The target was NADH pyrophosphatase.

Target sequence: MQHPLSQFQFCPKCGSQQFEINNEKSKKCGDCGFIYYFNSSAAVVAIIENAEGEILVATRAKDPAKGTFDLPGGFIDMYESAEEAVVREVKEETGLFITSPRYLFSIPNIYVYSGFEVHTTDMFFQCKSNNFSDLKAQDDVSELQFIARNKLNPADFGLNSIRKGIEKML

Starting nanobody, numbered sequentially along the chain: QVQLVESGGGLVQAGGSLRLSCAASGFTVDNYFMYWYRQAPGKEREWVAAIDRGDDSTEYADSVKGRFTISRDNAKNTVYLQMNSLKPEDTAVYYCYVVINGEYWGQGTQVTVSA

Modelled complex:
């Protein structure tokens, strides 16, 4: 396997070309001593059911996988817990106030963005919503709908980790 | 240490008003979604109201919409529930709730509405 930082030829701190492999996960600058570790980004995914047990499903408004199904979610911000992030991302994308985020499982994901492999750890949360009357597709979501569990087709979900998460829920 | 302390409950006649307070410590109420719940005897806890961080985005359960108002006072780090036109069905223990790095609940305050 190629080193995860093989595309990073210059030290991002000082600009030196002496930015060399330090171990299997990091590079170190020979001039300024800066060390950078490749780590997966943290992301959250919300599983939201209505009273009938149907799952809230989003349609992606942007690449990658534009137009395919997704679940509400996004990256965890700096200084933010995963629980805070899932509440925030759901409100931003759907207008819903959710509560009771309960961690279920995580699934690793890899996708190429701007010519670089982006690695994430996608943390899935079961969430409750108290009111669906103000449901509105916003931000990175073009459409929202409720789908019964027995009608969910994992193949409709464009992101690998989301597809696997759907399969694990079924 | 996160704490939520509710106050302002009591006995009131139908048609009356009460204002509940939730004094928060260990975090800043303006930075979090804040919620009110209630639990009547023998029933499950049910959501009542929510307020977003920042501007005036609020939401209410259908049973209280138009009668109850959630608000916050950032200087006092306190969230309020103004309850007007109270009905016997509003009798419950009222709880303040927040999600930070998990769920946090206050101890609750009893509201009793007599016919």
């Amino acid at each position: 396997m190629q080193h995860p930082l093989s595309q990073f030829q210059f030290c991002p701190k000082c600009g030196s070309q002496q930015f060399e492999i330090n171990n299997e996960k990091s590079k170190k600058c020979g001039d300024c001593g800066f060390i950078y570790y490749f780590n997966s980004s943290a992301a959250v995914v919300a599983i939201i059911e209505n009273a009938e047990g149907e799952i809230l499903v989003a349609t992606r408004a942007k690449d990658p996988a534009k137009g395919t199904f997704d679940l509400p979610g996004g990256f965890i911000d700096m200084y933010e817990s995963a629980e805070e992030a899932v509440v925030r991302e759901v409100k931003e994308e759907t207008g819903l106030f959710i509560t009771s985020p309960r961690y279920l499982f995580s699934i690793p994901n890899i996708y190429v963005y701007s010519g670089f492999e982006v690695h994430t750890t996608d943390m899935f949360f079961q969430c409750k919503s108290n009111n669906f009357s103000d449901l509105k597709a916003q931000d990175d979501v073009s459409e929202l709908q409720f789908i019964a569990r027995n009608k969910l087709n994992p193949a409709d979900f464009g992101l690998n980790s989301i597809r696997k998460g759907i399969e694990k829920m079924l | 240490q996160v704490q939520l302390v509710e106050s302002g409950g009591g006995l009131v006649q139908a048609g009356g008003s009460l204002r509940l307070s939730c004094a928060a410590s260990g975090f800043t109420v303006d930075n979090y979604f804040m919620y009110w719940y209630r639990q009547a005897p023998g029933k499950e806890r049910e959501w009542v109201a929510a307020i977003d961080r920042g501007d005036d985005s609020t939401e209410y359960a259908d049973s209280v919409k138009g009668r109850f108002t959630i608000s916050r006072d950032n200087a006092k780090n306190t969230v309020y529930l103004q309850m007007n036109s109270l009905k016997p069905e509003d009798t419950a223990v009222y709880y303040c709730y927040v999600v930070i790095n998990g769920e946090y609940w206050g101890q609750g305050t009893q509201v009793t509405v007599s016919a």

Everything said here about structure, binding and the outcome of a mutation comes from computational prediction, not measurement.

## Round 1: F33D + V99H

In the starting nanobody, Phe33 of CDR1 lay against the target's Val87, Arg88, Lys91 and Phe97, while Val99 of CDR3 touched the target's Glu83, Val87 and Pro101. With both replaced, predicted binding was far weaker, and the starting design was kept. The variant could not be placed reliably on the target. Burying polar groups against a largely nonpolar patch was probably costly, although the two mutations could not be judged separately.

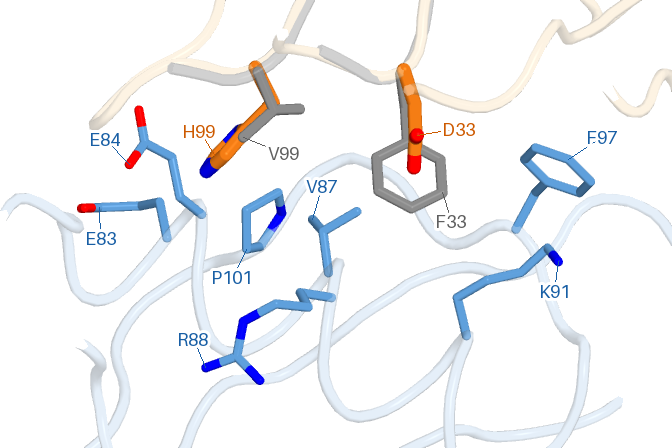
F33D + V99H overlaid on the earlier pose near target Val87, Lys91, Phe97 and Pro101, with old side chains in gray, new ones in orange and target residues in blue. In every panel, a dashed line is a polar contact in that particular model; only those that persist from model to model count as bonds in the text.

## Round 2: S57D + I100L

Ser57 in CDR2 formed a hydrogen bond with the target's Lys91, and Ile100 in CDR3 bonded through its backbone to the target's Ser81. The double mutant ranked better and became the working design.

Asp57 formed a salt bridge with Lys91 and also rested against it and the target's Phe97, while Leu100 kept the backbone bond. Hydrogen bonds from binder Tyr32 to target Glu84 and from binder Tyr37 to target Asn130 disappeared. The new charge pair was a plausible source of the gain, but neither mutation was tested alone.

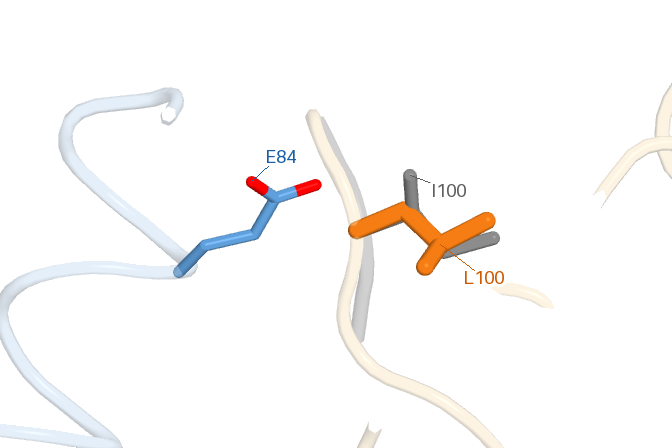
The I100L mutation beside target Glu84.

## Round 3: T58V + E103I

Thr58 in CDR2 only grazed the target's Phe97, whereas Glu103 in CDR3 lay against the target's Ser100 and hydrogen-bonded to it. The pair of mutations was computed to be highly unfavorable and was discarded. No dependable binding arrangement emerged. An isoleucine side chain cannot accept a hydrogen bond as glutamate does, which may have mattered, though T58V could also have contributed.

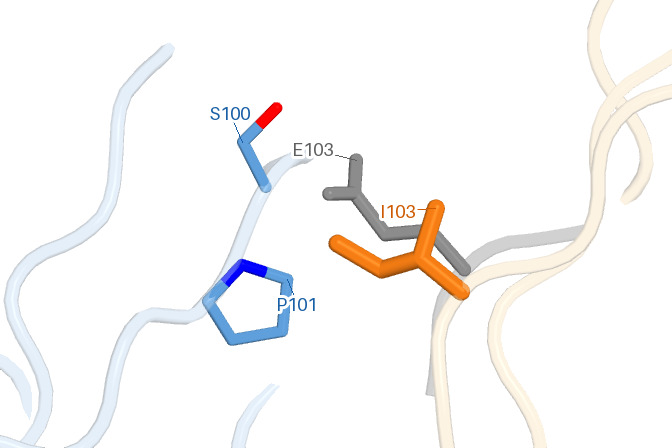
The E103I mutation with target Ser100 and Pro101.

## Round 4: D52F

Asp52 in CDR2 sat against the target's Lys91 and Phe97 and formed a salt bridge with the lysine. Phenylalanine here was predicted to be severely damaging, so the aspartate stayed. The position of the mutant on the target was uncertain. The mutation removed a charge partner for Lys91 and probably put a ring where there was too little room for one.

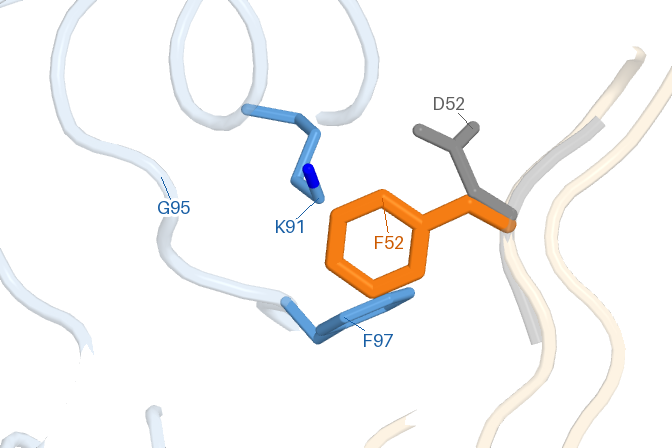
D52F overlaid on the earlier pose, with target Lys91, Gly95 and Phe97.

## Round 5: L100Y

The binder's Leu100 held the target's Ser81 through a backbone hydrogen bond. The tyrosine variant was expected to be a weaker binder, and leucine was retained.

Tyr100 made the same bond, as a main-chain interaction would allow. Elsewhere, binder Tyr32 regained its hydrogen bond to target Glu84, while binder Asp52 no longer nestled against target Lys91. These small shifts did not clearly explain the decline.

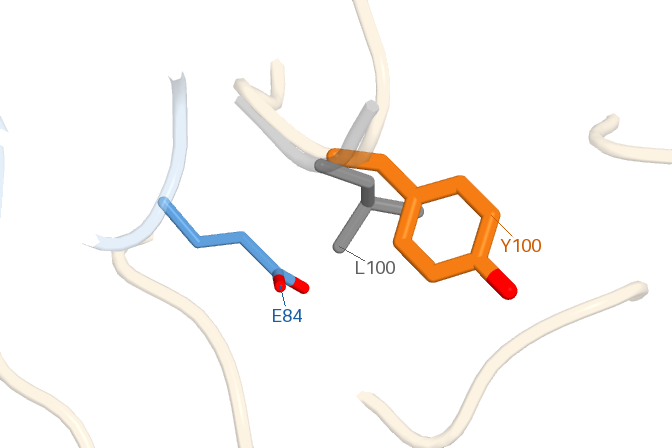
The L100Y mutation beside target Glu84.

## Round 6: E59Q + E103W

Glu59 in CDR2 touched the target's Phe97 and Asn131, hydrogen-bonding to the latter, and lay near the like charge of the target's Asp134. Binder Glu103 was bonded to target Ser100. The double mutant ranked far worse and was set aside.

Gln59 kept the packing and moved its hydrogen bond to Asp134, and the backbone of binder Tyr60 bonded to Asn131. Trp103 lay against the target's Ser100 and Pro101 and bonded to the proline's backbone. However, the hydrogen bond to Ser100 from this position was gone, as was the contact of binder Asp57 with target Phe97. These losses may have outweighed any relief from charge repulsion.

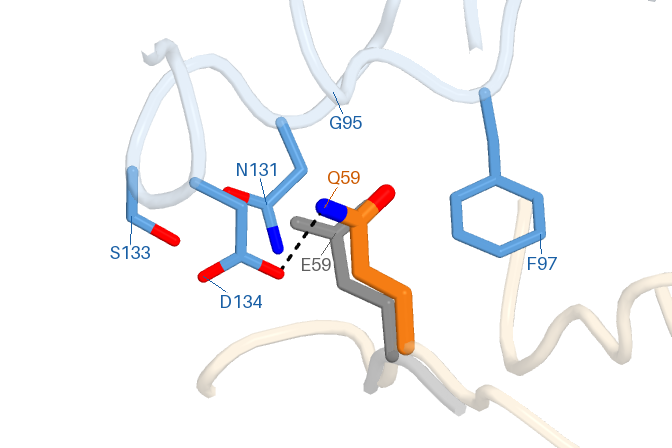
The E59Q mutation among target Phe97, Asn131, Ser133 and Asp134.

## Round 7: N101S

Asn101 in CDR3 made only glancing contact with the target's Ser81, Glu83 and Glu84. Serine was predicted to be tolerated, with essentially no change in rank, and the working design kept asparagine. The serine brushed the same residues just as lightly, suggesting that neither small polar side chain contributed much.

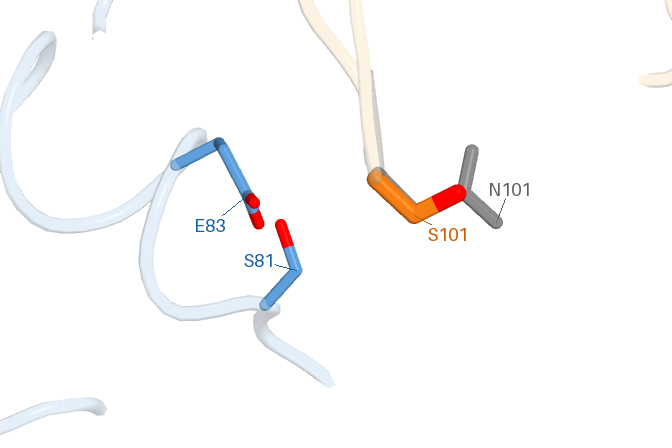
The N101S mutation with target Ser81 and Glu83.

## Round 8: E103K

The binder's Glu103, the hydrogen-bond partner of target Ser100, was changed on its own. Predicted binding was much weaker, and the mutation was dropped. The prediction did not settle on a trustworthy complex. Lysine reverses the charge and donates hydrogen bonds where glutamate accepts them, so the result suggested that this site favored an acceptor. That would also fit the earlier isoleucine and tryptophan variants.

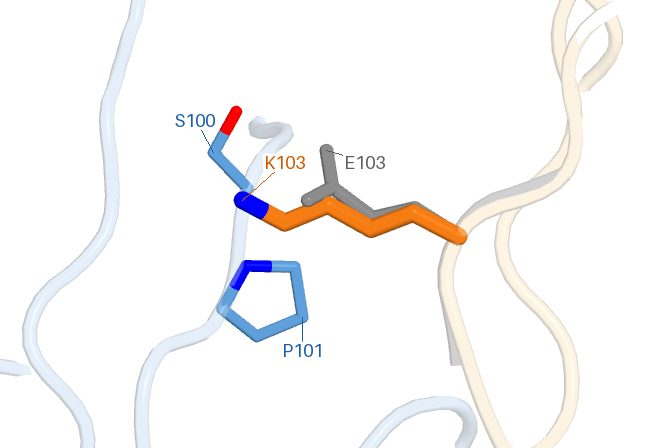
E103K overlaid on the earlier pose, with target Ser100 and Pro101.

## Round 9: Y35Q

The binder's Tyr35, at the end of CDR1, rested on the target's Phe97 and Thr99 and hydrogen-bonded to the backbone of the target's Ile98. Glutamine was computed to be very unfavorable, and tyrosine was kept.

Gln35 hardly reached Ile98 and Thr99. The binder's Asp52, Asp57 and Glu59 also lost packing against the target's Lys91, Phe97 and Asn131, respectively, although binder Tyr32 recovered its bond to target Glu84. The tyrosine ring probably both filled space and held its hydroxyl at the target backbone, which a shorter, flexible amide could not do.

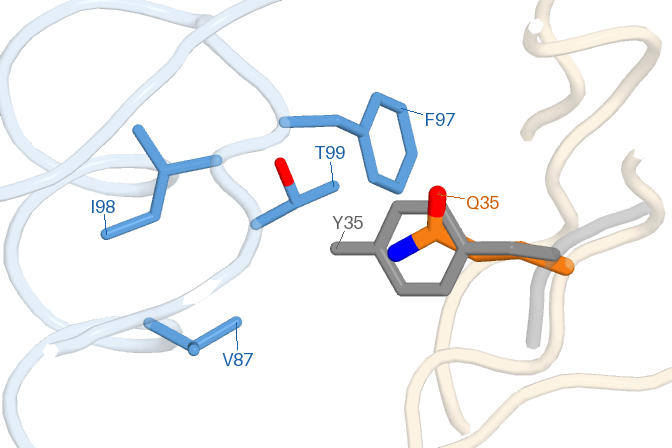
The Y35Q mutation with target Val87, Phe97, Ile98 and Thr99.

## Round 10: D57G + E103K

Binder Asp57 formed a salt bridge with target Lys91 and touched target Phe97, while binder Glu103 bonded to target Ser100. The variant was expected to be a much weaker binder and was not pursued. Its placement on the target remained unresolved. Glycine removed a charge partner for Lys91, but E103K had been severely damaging alone, so little could be inferred about position 57.

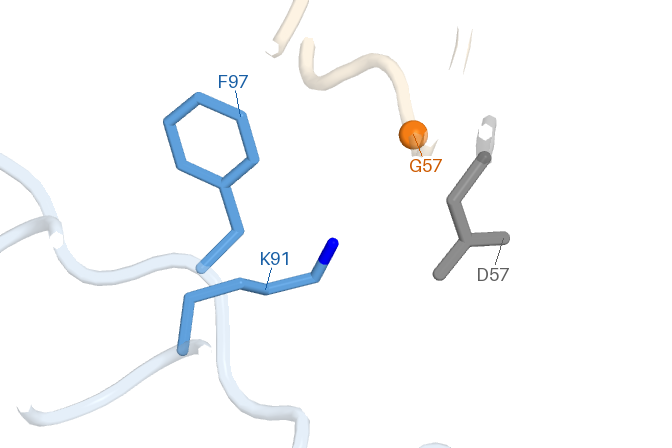
The D57G mutation with target Lys91 and Phe97.

## Round 11: L100N + E103L

Both mutations fell in CDR3, where the Leu100 backbone bonded to the target's Ser81 and Glu103 bonded to the target's Ser100. Together they ranked far worse, leaving the working design unchanged.

Asn100 preserved the backbone bond, but Leu103 touched only the target's Pro101, and binder Tyr97 lost its hydrogen bond to the Ser100 backbone. New contacts from binder Tyr37 to target Thr99 and from the binder Asn101 backbone to target Glu84 evidently did not compensate. The loss of bonding around Ser100 was a likely cause, though L100N may have shared the blame.

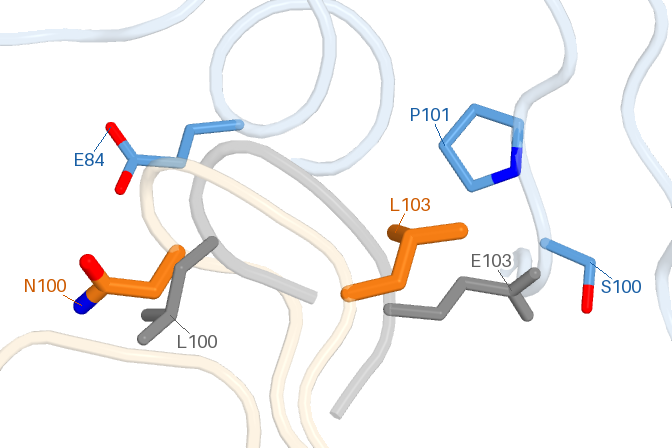
L100N + E103L with target Glu84, Ser100 and Pro101.

## Round 12: D52Y

The binder's Asp52, paired with target Lys91 and adjacent to target Phe97, was replaced by tyrosine. Predicted binding was far weaker, and the aspartate again stayed. As with phenylalanine, no reliable complex was obtained. Adding a hydroxyl did not rescue the ring, consistent with a site that needed small size, negative charge or both.

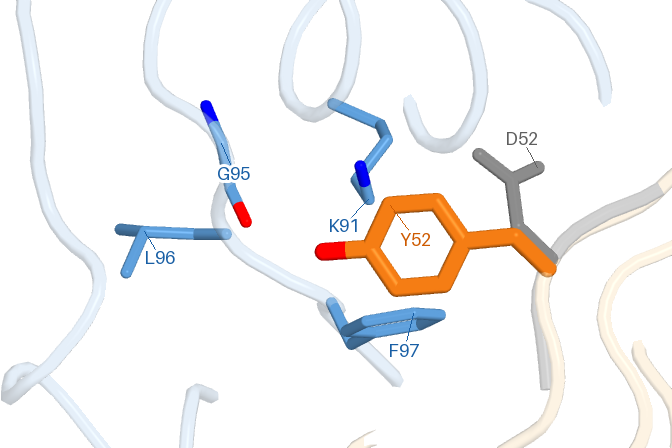
D52Y overlaid on the earlier pose, with target Lys91, Gly95, Leu96 and Phe97.

## Round 13: F33L + Y97L

Binder Phe33 lay against the target's Val87, Lys91 and Phe97. Tyr97 in CDR3 rested on the target's Thr99 and bonded to the backbone of the target's Ser100. The two leucines were predicted to be strongly damaging and were not adopted.

Each kept the old packing partners, but Leu97 had no hydroxyl for the hydrogen bond. Contacts from binder Asp57 to target Phe97 and binder Val99 to target Glu83 were lost too. The binder's Tyr37, Arg53 and Glu59 gained a hydrogen bond, a salt bridge and packing with the target's Asn130, Glu92 and Asp134, respectively. Hydrophobicity alone was apparently not enough at one or both mutated positions.

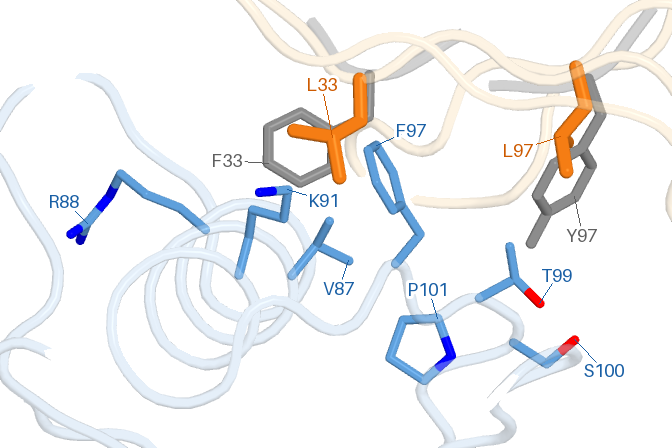
F33L + Y97L with target Val87, Lys91, Phe97, Thr99 and Ser100.

## Round 14: V99Y + L100R

Binder Val99 fitted against the target's Glu83, Val87 and Pro101, and the neighboring Leu100 made its backbone bond to target Ser81. This combination was computed to be very unfavorable and was discarded. The variant found no well-defined seat on the target. Tyrosine, like histidine in round 1, may have been too large for the valine's space, but neither was tested alone.

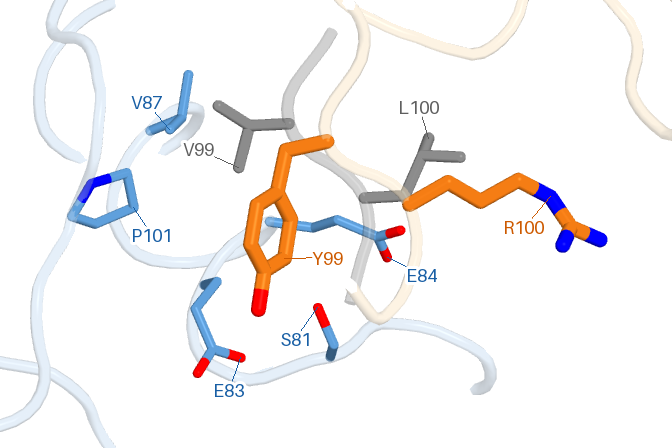
V99Y + L100R with target Ser81, Glu83, Glu84, Val87 and Pro101.

## Round 15: D52E + G102Y

Binder Asp52 was salt-bridged to target Lys91, while Gly102 in CDR3 only skimmed target Glu83. The double mutant ranked far worse, and neither change was kept. Its binding arrangement could not be established. Glutamate preserved the charge but may have been too long. Alternatively, replacing the flexible glycine with a bulky residue may have distorted CDR3.

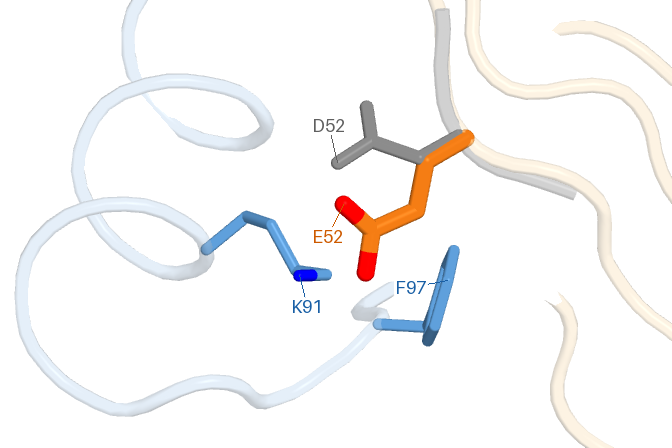
D52E overlaid on the earlier pose, with target Lys91 and Phe97.

## Round 16: Y32K

Tyr32 in CDR1 lay against the target's Glu84. With lysine in its place, predicted binding was stronger, and the variant became the working design.

Lys32 made only slight contact with Glu84, so a direct salt bridge did not explain the gain. Instead, binder Arg53 formed one with target Glu92. A small adjustment of the pose may have helped, as may a positive charge near an acidic stretch of the target helix.

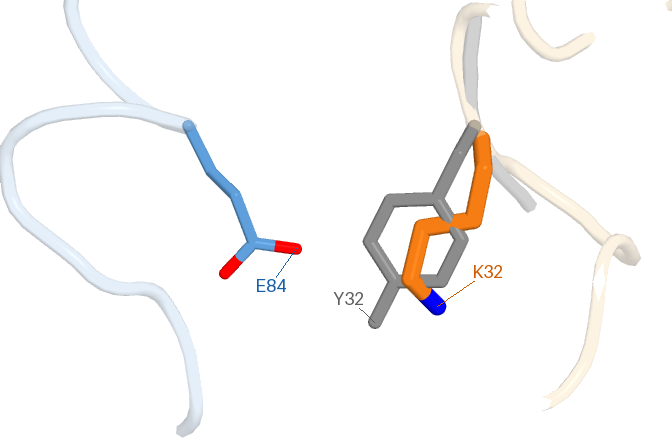
The Y32K mutation beside target Glu84.

## Round 17: D52V + Y97V

In the new working design, Asp52 sat against the target's Lys91 and Phe97, and Tyr97 still touched the target's Thr99 and bonded to its Ser100 backbone. The variant with two valines was expected to be a far weaker binder and was set aside.

Val52 touched only Phe97, and Val97 made no lasting contact. Binder Arg53 lost its salt bridge to target Glu92, and binder Asp57 its packing against Phe97, although binder Glu103 gained a bond to the Ser100 backbone. Weakening two separate parts of the interface probably accounted for the result.

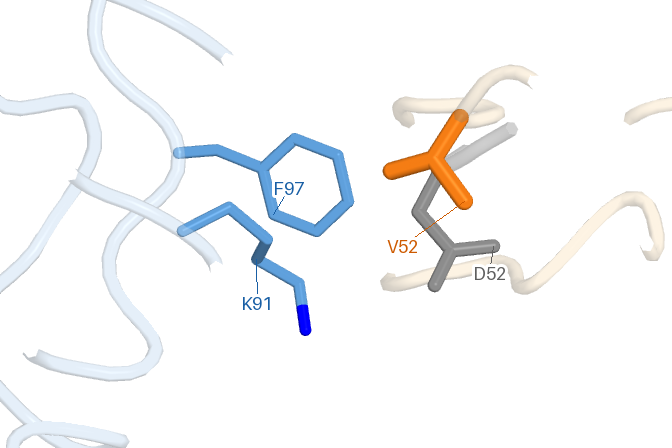
The D52V mutation with target Lys91 and Phe97.

## Round 18: N101S

This mutation was repeated with Lys32 present, where binder Asn101 lightly brushed the target's Ser81 and Glu83. It again ranked about the same, and asparagine was retained. Serine made equally faint contacts, supporting a peripheral role for this position.

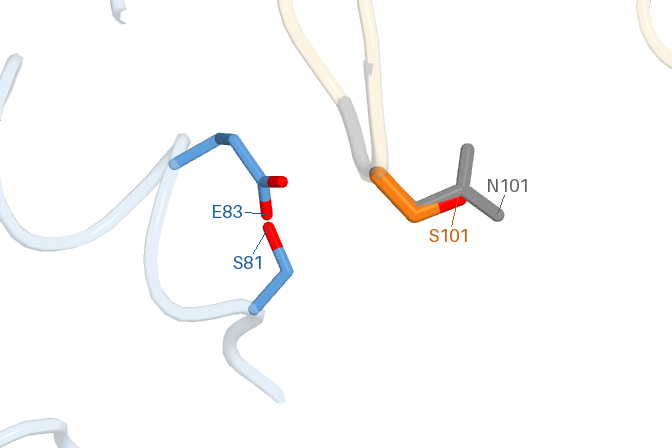
The N101S mutation beside target Ser81 and Glu83.

## The final design and what the target favored

The best design carried Y32K + S57D + I100L. It ranked far better than the starting nanobody, and its interface was predicted with confidence.

Final sequence: QVQLVESGGGLVQAGGSLRLSCAASGFTVDNKFMYWYRQAPGKEREWVAAIDRGDDDTEYADSVKGRFTISRDNAKNTVYLQMNSLKPEDTAVYYCYVVLNGEYWGQGTQVTVSA

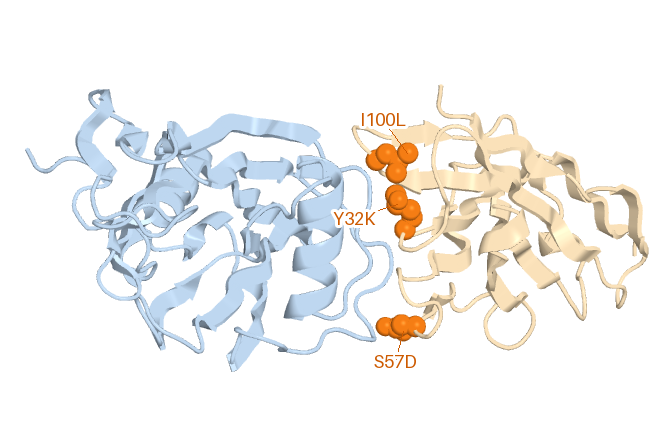
The final complex, with the target in pale blue, the binder in pale orange and the side chains that differ from the start as orange spheres.

The predictions favored an aromatic center. Binder Phe33 covered the target's Val87, Arg88, Lys91 and Phe97, with the compact Val99 nearby on Val87 and Pro101. The binder's Tyr35 and Tyr97 combined ring packing with hydrogen bonds to the target backbone at Ile98 and Ser100. Evidence was clearest for Tyr35, which was mutated alone. Framework residues Tyr37 and Trp47 also contacted the target around Asn130 but were never varied.

Around this center, the predictions favored short acidic side chains at binder positions 52 and 57, beside target Lys91, with Asp57 supplying the salt bridge in the final model. They also favored glutamate at binder position 103 to bond with target Ser100. At the edge, lysine was preferred to tyrosine at binder position 32, and leucine to tyrosine at 100, while 101 accepted asparagine or serine.

The changes to avoid, according to the predictions, were aromatic rings at binder position 52, glutamine at 35 and charge reversal at 103. Rings at 99 and aliphatic replacements at 33, 97 or 103 also fared badly, though only in combination with other mutations. New contacts elsewhere did not rescue variants that gave up the hydrogen bonds to the target's Ile98 to Ser100 segment.